# Editing a Nanobody Against FliS, One Residue at a Time

The target is the flagellar secretion chaperone FliS from a gammaproteobacterium (Gammaproteobacteria bacterium).

FliS sequence: MHQGIKTYANLGNYTAATDADPHTLITMLFDGALERIASAKGAMQAGDVAMKGLMISKAITVVDGLRAHLDLEKGGEIAENLRNLYDFAENRLFEANFNNSAEMLDEVTQILLTLKEAWVGIKPKAEKPATEESSYE

Starting nanobody, numbered sequentially: EVQLVESGGGLVQPGGSLRLSCAASGFTISSYGMSWVRQAPGKGLEWVSYITGSRGYINYADSVKGRFTISRDNSKNTLYLQMNSLRAEDTASYYCARESLYYPGPDVWGQGTLVTVSS

Structure prediction before any mutation:
Amino acid sequence: MHQGIKTYANLGNYTAATDADPHTLITMLFDGALERIASAKGAMQAGDVAMKGLMISKAITVVDGLRAHLDLEKGGEIAENLRNLYDFAENRLFEANFNNSAEMLDEVTQILLTLKEAWVGIKPKAEKPATEESSYE
Amino acid sequence: EVQLVESGGGLVQPGGSLRLSCAASGFTISSYGMSWVRQAPGKGLEWVSYITGSRGYINYADSVKGRFTISRDNSKNTLYLQMNSLRAEDTASYYCARESLYYPGPDVWGQGTLVTVSS
Repeated sequence: MHQGIKTYANLGNYTAATDADPHTLITMLFDGALERIASAKGAMQAGDVAMKGLMISKAITVVDGLRAHLDLEKGGEIAENLRNLYDFAENRLFEANFNNSAEMLDEVTQILLTLKEAWVGIKPKAEKPATEESSYE
Repeated sequence: EVQLVESGGGLVQPGGSLRLSCAASGFTISSYGMSWVRQAPGKGLEWVSYITGSRGYINYADSVKGRFTISRDNSKNTLYLQMNSLRAEDTASYYCARESLYYPGPDVWGQGTLVTVSS
């Protein structure tokens, strides 16, 4: 009997909305990656190597999620460019952990912030298709 | 139906070894970050180990580094925790968990398997 699982899930109520639309879900992925990178930076400053590595690895998993949402079959050159940026970000996060480099973490932070700002700026109307969500800004 | 089922727990003497398994169904294990988390009797949850989704990067808590090894077998859709050099303080219920892509923390938990390290 795993009563602790139900208790943990309820107590772990860092819960977000249960049925967020696709635009909101992608925004949450950007924020999740940024938050984990910030936590990795804090752990790096504190000399907490295990937590630094964990937060960087979780950030990489979230960036994998961003890449997985790309429609490479229909997105054309824009989706391919985004895939390349996400690949770069993941490699850079790995390098930042290996080299213990806050500068490399900052570089990825700026890439993700730029992409998030462009994503938020193209928020579609509630009833429109998501085709306008691929803006670069 | 997304499910995680742990097995392999039991009673073992200090210095002994156990291998825990976590069988996943309803999703592909390599597409998600996966964790082992433990709870000692009367204590809070303690993160033990993490493996990333597609890239397979691995992290351990300091308390288990060098003694525990996380791994997965994608053909069996199963996560493992090899525990060596066990100590009394490793006594706990061990859970595998799938990390949410959208929300902080795990979104799927197993039922847990009890490991008791006692002389």

The structures and binding effects described here are all computed predictions; none has been measured.

## 1. G33R

The first reference is the starting nanobody. Its Gly33, in CDR1, makes only slight contact with FliS Thr61. The edit replaces this smallest of residues with a long, positively charged arginine.

The variant comes out far behind in the prediction, so Gly33 stays. The model finds no placement reliable enough to read contacts from. A plausible reason is that a large charged side chain does not fit where glycine sat close to the target.

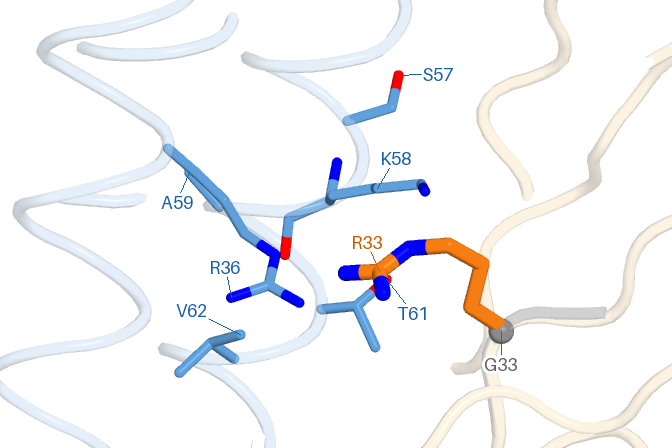
Close-up of G33R laid onto the earlier design's pose, with the old side chain gray, the new one orange and FliS residues, including Ser57, Lys58 and Thr61, blue. Throughout, dashed lines are the polar contacts of just the one model drawn; the text goes by what most predictions agree on, which may be fewer bonds.

## 2. Y50T

Tyr50, in CDR2, rests against FliS Leu54, Ser57 and Lys58 and hydrogen-bonds to Thr61. The edit puts a small threonine there.

In the prediction this variant comes out behind, and Tyr50 is kept. Again the modelled complex is too uncertain to show what the new residue touches. Threonine lacks the aromatic ring, which probably supplied much of the contact with this stretch of FliS.

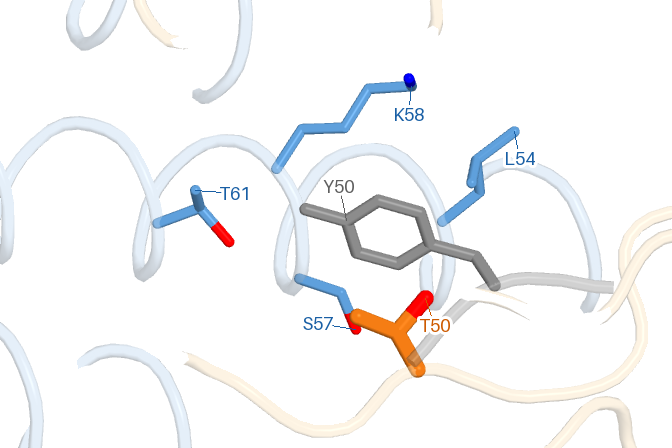
Close-up of Y50T with FliS Leu54, Ser57, Lys58 and Thr61.

## 3. Y57W

Tyr57, also in CDR2, sits against FliS Ile60 and Phe94. The edit exchanges one aromatic residue for a larger one, tryptophan.

The two designs come out level in the prediction, and the reference keeps Tyr57. Trp57 covers the same Ile60 and Phe94. Elsewhere, the nanobody's Leu101 gains contact with FliS Thr61, while Asn59 loses Leu54. Either aromatic side chain seems able to cover this hydrophobic spot.

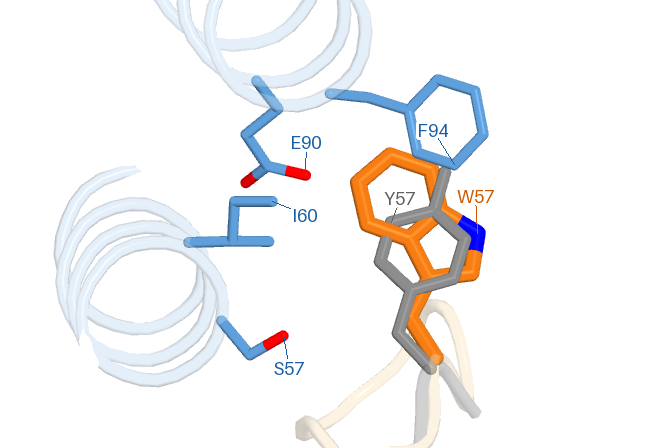
Close-up of Y57W with FliS Ser57, Ile60, Glu90 and Phe94.

## 4. E99D

Glu99, in CDR3, lies along FliS Lys58 and forms a salt bridge with it. The edit keeps the negative charge but shortens the side chain.

This variant comes out ahead in the prediction, so Asp99 is carried forward into the reference. The Lys58 salt bridge remains, and the nanobody's Tyr103 now reaches FliS Asn13. The shorter acid may simply fit better, though the contacts alone do not settle it.

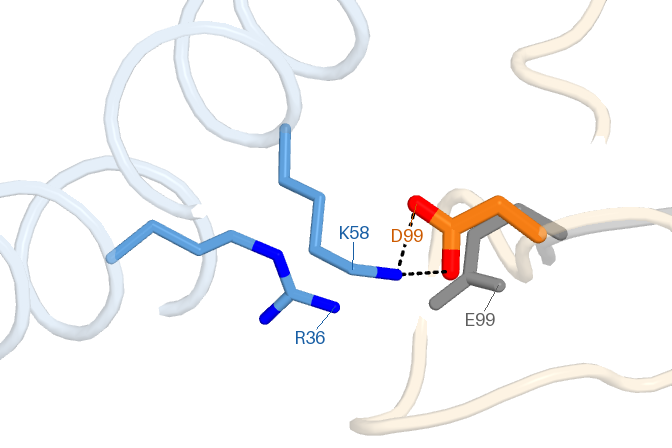
Close-up of E99D with FliS Arg36 and Lys58.

## 5. R55Q

Arg55, in CDR2, forms salt bridges with FliS Asp87 and Glu90, lies against Glu90 and hydrogen-bonds to Asn91. It also sits near Arg67, which carries the same charge. The edit brings in glutamine, which is polar but neutral.

Behind is where the variant comes out in the prediction, and Arg55 stays. Gln55 keeps only a hydrogen bond to Glu90, and Tyr103 loses its contact with Asn13. Without a positive charge, the residue cannot form salt bridges with the two acids, a likely cause of the drop.

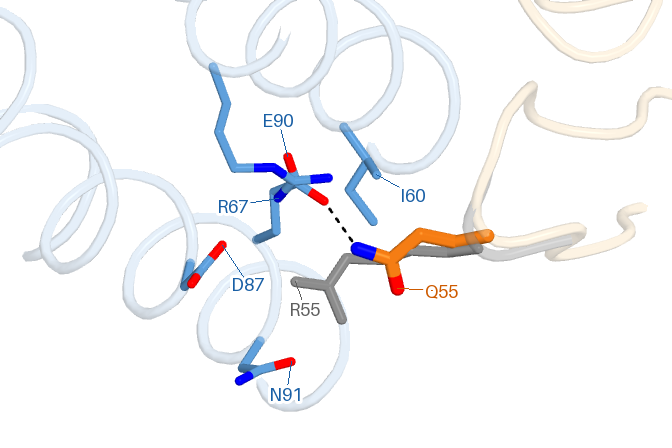
Close-up of R55Q with FliS Ile60, Arg67, Asp87, Glu90 and Asn91.

## 6. Y102M

Tyr102, in CDR3, nestles among FliS Leu25, Met28 and Leu29. The edit trades its ring for methionine's flexible, hydrophobic chain.

Neither design comes out ahead in the prediction, and Tyr102 remains in the reference. The nanobody settles somewhat differently: Met102 touches the same three residues plus Tyr14 and Thr18, and Leu101 gains Tyr14, but Tyr103 loses Asn13. This greasy patch apparently accepts either side chain.

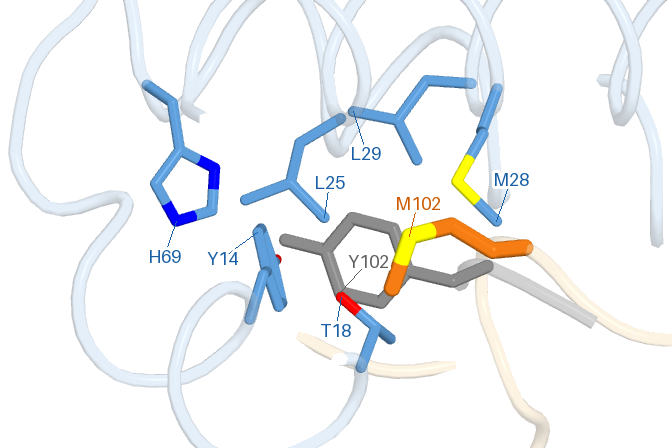
Close-up of Y102M with FliS residues including Tyr14, Leu25, Met28 and Leu29.

## 7. T52G

Thr52, in CDR2, leans on FliS Ser57. The edit removes its side chain altogether, leaving glycine.

The prediction has this variant come out ahead, and Gly52 joins Asp99 in the reference. Gly52 itself only grazes FliS Thr61. Its neighbors do more: the backbone of the nanobody's Gly53 hydrogen-bonds to Thr61, and Arg55 reaches Ile60. Taking away bulk may let this loop sit better against the target.

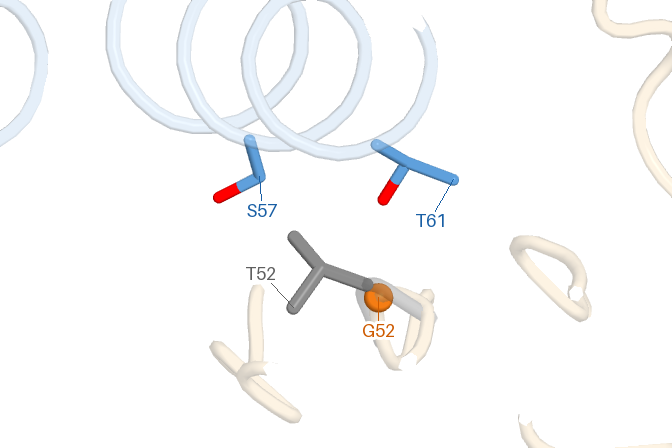
Close-up of T52G with FliS Ser57 and Thr61.

## 8. Y50Q

Position 50 returns, with Tyr50 still set against FliS Leu54, Ser57 and Lys58 and hydrogen-bonded to Thr61. This edit offers glutamine, longer than threonine and polar.

The variant comes out far behind in the prediction; Tyr50 stays. Gln50 touches Leu54 and hydrogen-bonds to Ser57, but its contacts with Lys58 and Thr61 are gone. The binding pose moves, and Asn59 exchanges its hydrogen bond to Ser57 for contact with FliS Gly53. As with threonine, the missing aromatic ring is the likeliest loss.

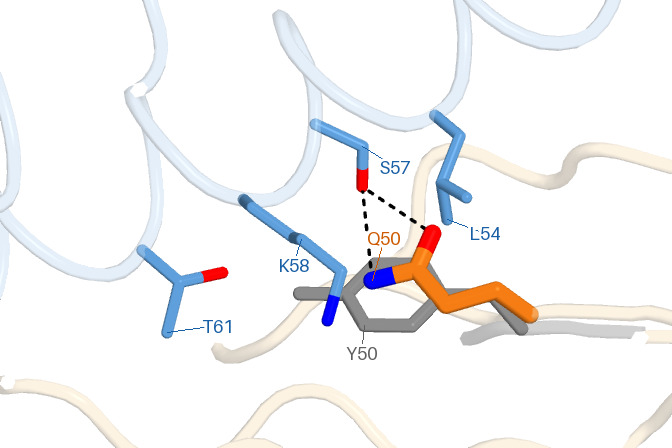
Close-up of Y50Q with FliS Leu54, Ser57, Lys58 and Thr61.

## 9. R55G

In the current reference, Arg55 touches FliS Ile60 and Glu90, forms a salt bridge with Glu90 and hydrogen-bonds to Asn91, with Arg67 nearby. The edit strips the side chain away.

Here the variant comes out far behind in the prediction, leaving Arg55 in place. Gly55 holds no lasting contact with FliS, and the nanobody's placement changes. Glycine offers neither charge nor reach, which fits the earlier setback with neutral glutamine.

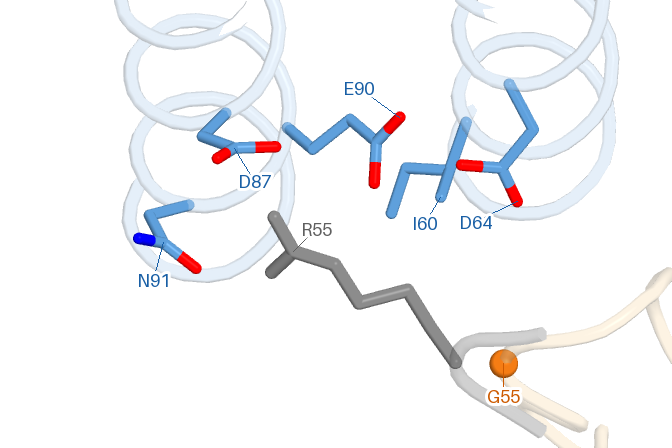
Close-up of R55G with FliS Ile60, Asp64, Asp87, Glu90 and Asn91.

## 10. G53S

The nanobody's Gly53, in CDR2, hydrogen-bonds to FliS Thr61 through its backbone. The edit adds serine's small polar side chain.

Reference and variant come out even in the prediction, and Gly53 is retained. Ser53 keeps the backbone hydrogen bond and adds side-chain contact with Thr61, while Arg55 loses its touch on Ile60. A side chain this small seems tolerable here.

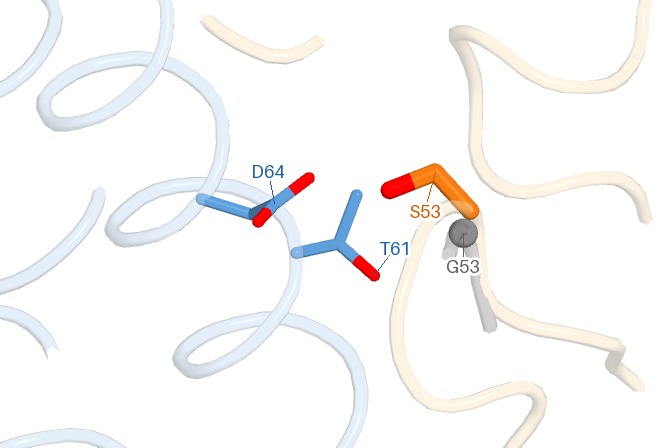
Close-up of G53S with FliS Thr61 and Asp64.

## 11. G52D

Gly52, carried forward earlier, just grazes FliS Thr61. The edit installs aspartate, adding both size and negative charge.

Far behind is how this variant comes out in the prediction, and Gly52 stays. Asp52 has only faint contact with Ser57 and Thr61, and Arg55 loses Ile60. These contacts hardly account for so large a drop. Added bulk may contribute, since threonine also ranked below glycine here, but the charge could matter too.

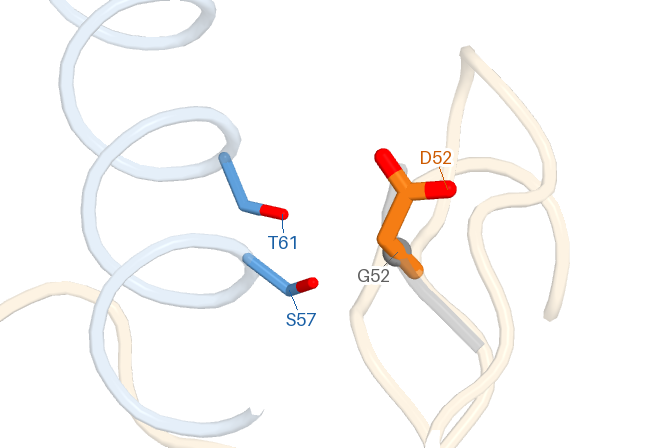
Close-up of G52D with FliS Ser57 and Thr61.

## 12. G53D

Gly53 of the nanobody still offers its backbone hydrogen bond to FliS Thr61. This edit tests an acidic side chain where serine was tried before.

The variant comes out far behind in the prediction, so glycine remains. Asp53 presses against Thr61 and Asp64, the backbone hydrogen bond disappears, and Leu101 loses Thr61. Two negative charges side by side should repel, which would explain why aspartate fares worse than serine.

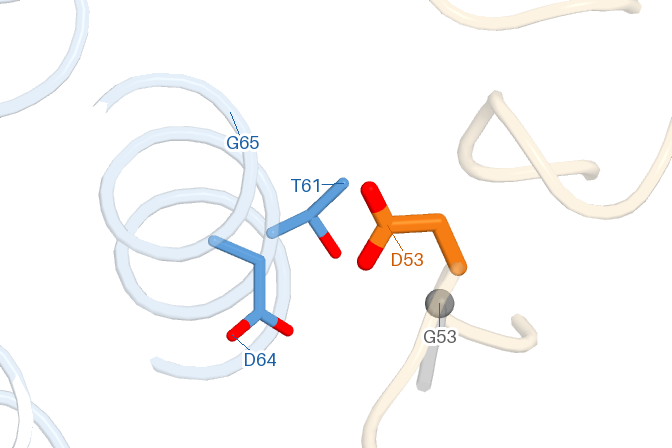
Close-up of G53D with FliS Thr61, Asp64 and Gly65.

## 13. D99N

Asp99, carried forward from the fourth variant, now forms salt bridges with both FliS Arg36 and Lys58 and lies against Lys58. The edit swaps it for asparagine, similar in size but uncharged.

In the prediction the variant comes out far behind, and Asp99 stays. No dependable arrangement emerges, so the new contacts are unknown. With size nearly unchanged, the lost negative charge is the natural suspect.

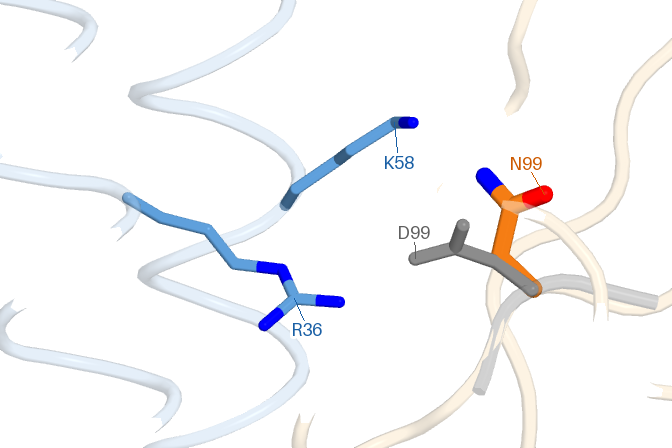
Close-up of D99N laid onto the earlier design's pose, with FliS Arg36 and Lys58.

## 14. S54R

Ser54, in CDR2, hydrogen-bonds to FliS Asp64. The edit substitutes a long, positively charged arginine.

Ahead is where this variant comes out in the prediction, and Arg54 enters the reference beside Asp99 and Gly52. It forms salt bridges with Asp64, Asp87 and Glu90 and lies against Asp64 and Arg67. The like charge of Arg67 is a possible cost, but three acidic partners probably outweigh it.

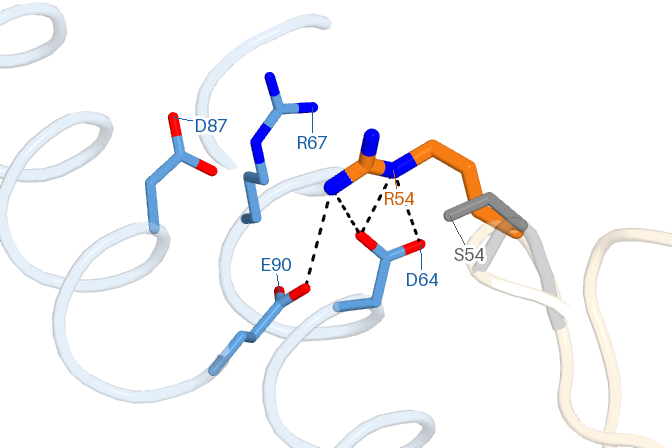
Close-up of S54R with FliS Asp64, Arg67, Asp87 and Glu90.

## 15. D99Y

Asp99 again holds FliS Arg36 and Lys58 by salt bridges. This edit replaces the small acid with a bulky, neutral aromatic residue, tyrosine.

The variant comes out far behind in the prediction, and Asp99 is kept. The model cannot place this complex with confidence either. Tyrosine, like asparagine, lacks the negative charge that would pair with two basic residues; its size may add to the problem.

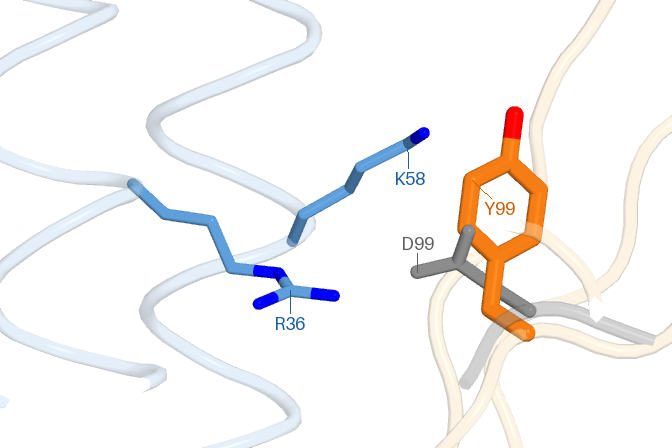
Close-up of D99Y laid onto the earlier design's pose, with FliS Arg36 and Lys58.

## 16. Y103F

Tyr103, in CDR3, lies against FliS Asn13, Tyr14 and Met28, and its backbone hydrogen-bonds to Arg36. The edit removes only the ring's hydroxyl group.

The variant comes out on a par with the reference in the prediction, which keeps Tyr103. Phe103 preserves every one of those contacts, suggesting that the ring matters here more than the hydroxyl.

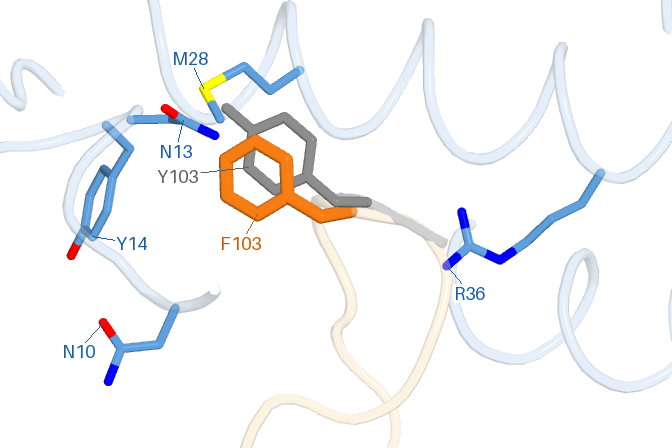
Close-up of Y103F with FliS residues including Asn13, Tyr14, Met28 and Arg36.

## 17. R55S

Arg55 now works beside Arg54. It touches FliS Ile60 and Glu90, forms salt bridges with Asp87 and Glu90, and hydrogen-bonds to Asn91. The edit puts in a short, neutral serine.

This variant comes out far behind in the prediction, so Arg55 stays. Ser55 skims Ile60 and Asp64. Arg54 loses Arg67 and its Asp87 salt bridge, and Asn59 loses a hydrogen bond to the backbone of FliS Gly53; Tyr95 gains Ile5. Arg54 evidently does not make up for the charge missing at position 55.

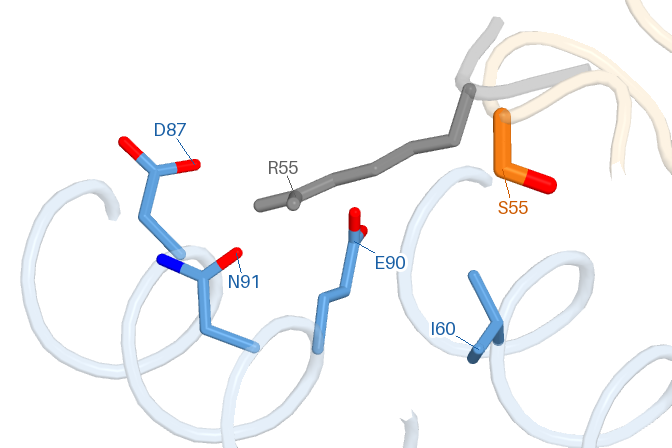
Close-up of R55S with FliS Ile60, Asp87, Glu90 and Asn91.

## The best design

The overall best is the fourteenth variant, which carries E99D, T52G and S54R. It comes out far ahead of the starting nanobody in the prediction.

Final nanobody: EVQLVESGGGLVQPGGSLRLSCAASGFTISSYGMSWVRQAPGKGLEWVSYIGGRRGYINYADSVKGRFTISRDNSKNTLYLQMNSLRAEDTASYYCARDSLYYPGPDVWGQGTLVTVSS

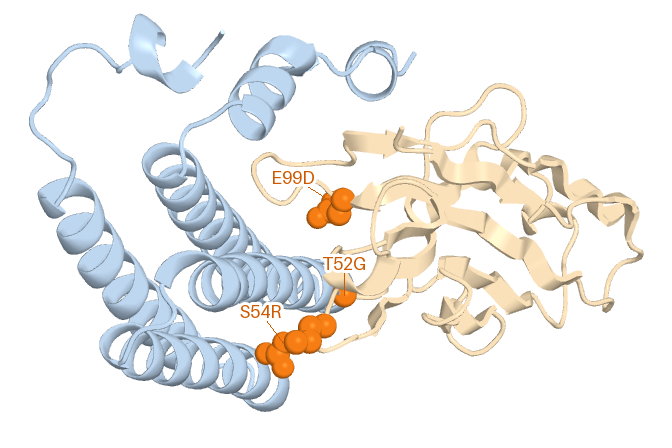
The whole final complex, with FliS pale blue, the nanobody pale orange and the side chains that differ from the start shown as orange spheres.

## What FliS wants from a binder

The predictions favor matching charge to charge. FliS Asp64, Asp87 and Glu90 call for positive side chains, supplied by Arg54 and Arg55. At position 55, glutamine, glycine and serine all fall short. On the other side, Arg36 and Lys58 call for a compact acid at position 99: aspartate ranks above glutamate, and neutral replacements fare far worse.

Between these charged areas, the favored contacts are mostly aromatic or hydrophobic. Tyr50 looks hard to replace, at least with threonine or glutamine. Position 57 accepts tyrosine or tryptophan, position 102 tyrosine or methionine, and position 103 tyrosine or phenylalanine.

Where the nanobody's loops run close to FliS, small residues are favored. Glycine is the best residue tried at position 52, and position 53 tolerates glycine or serine. Avoid arginine at position 33 and aspartate at 52 or 53; at 53, the nearby Asp64 offers a likely reason. Trp47, Asn59 and Leu101 also touch FliS in the final model, but no edit tested them, so their importance remains open.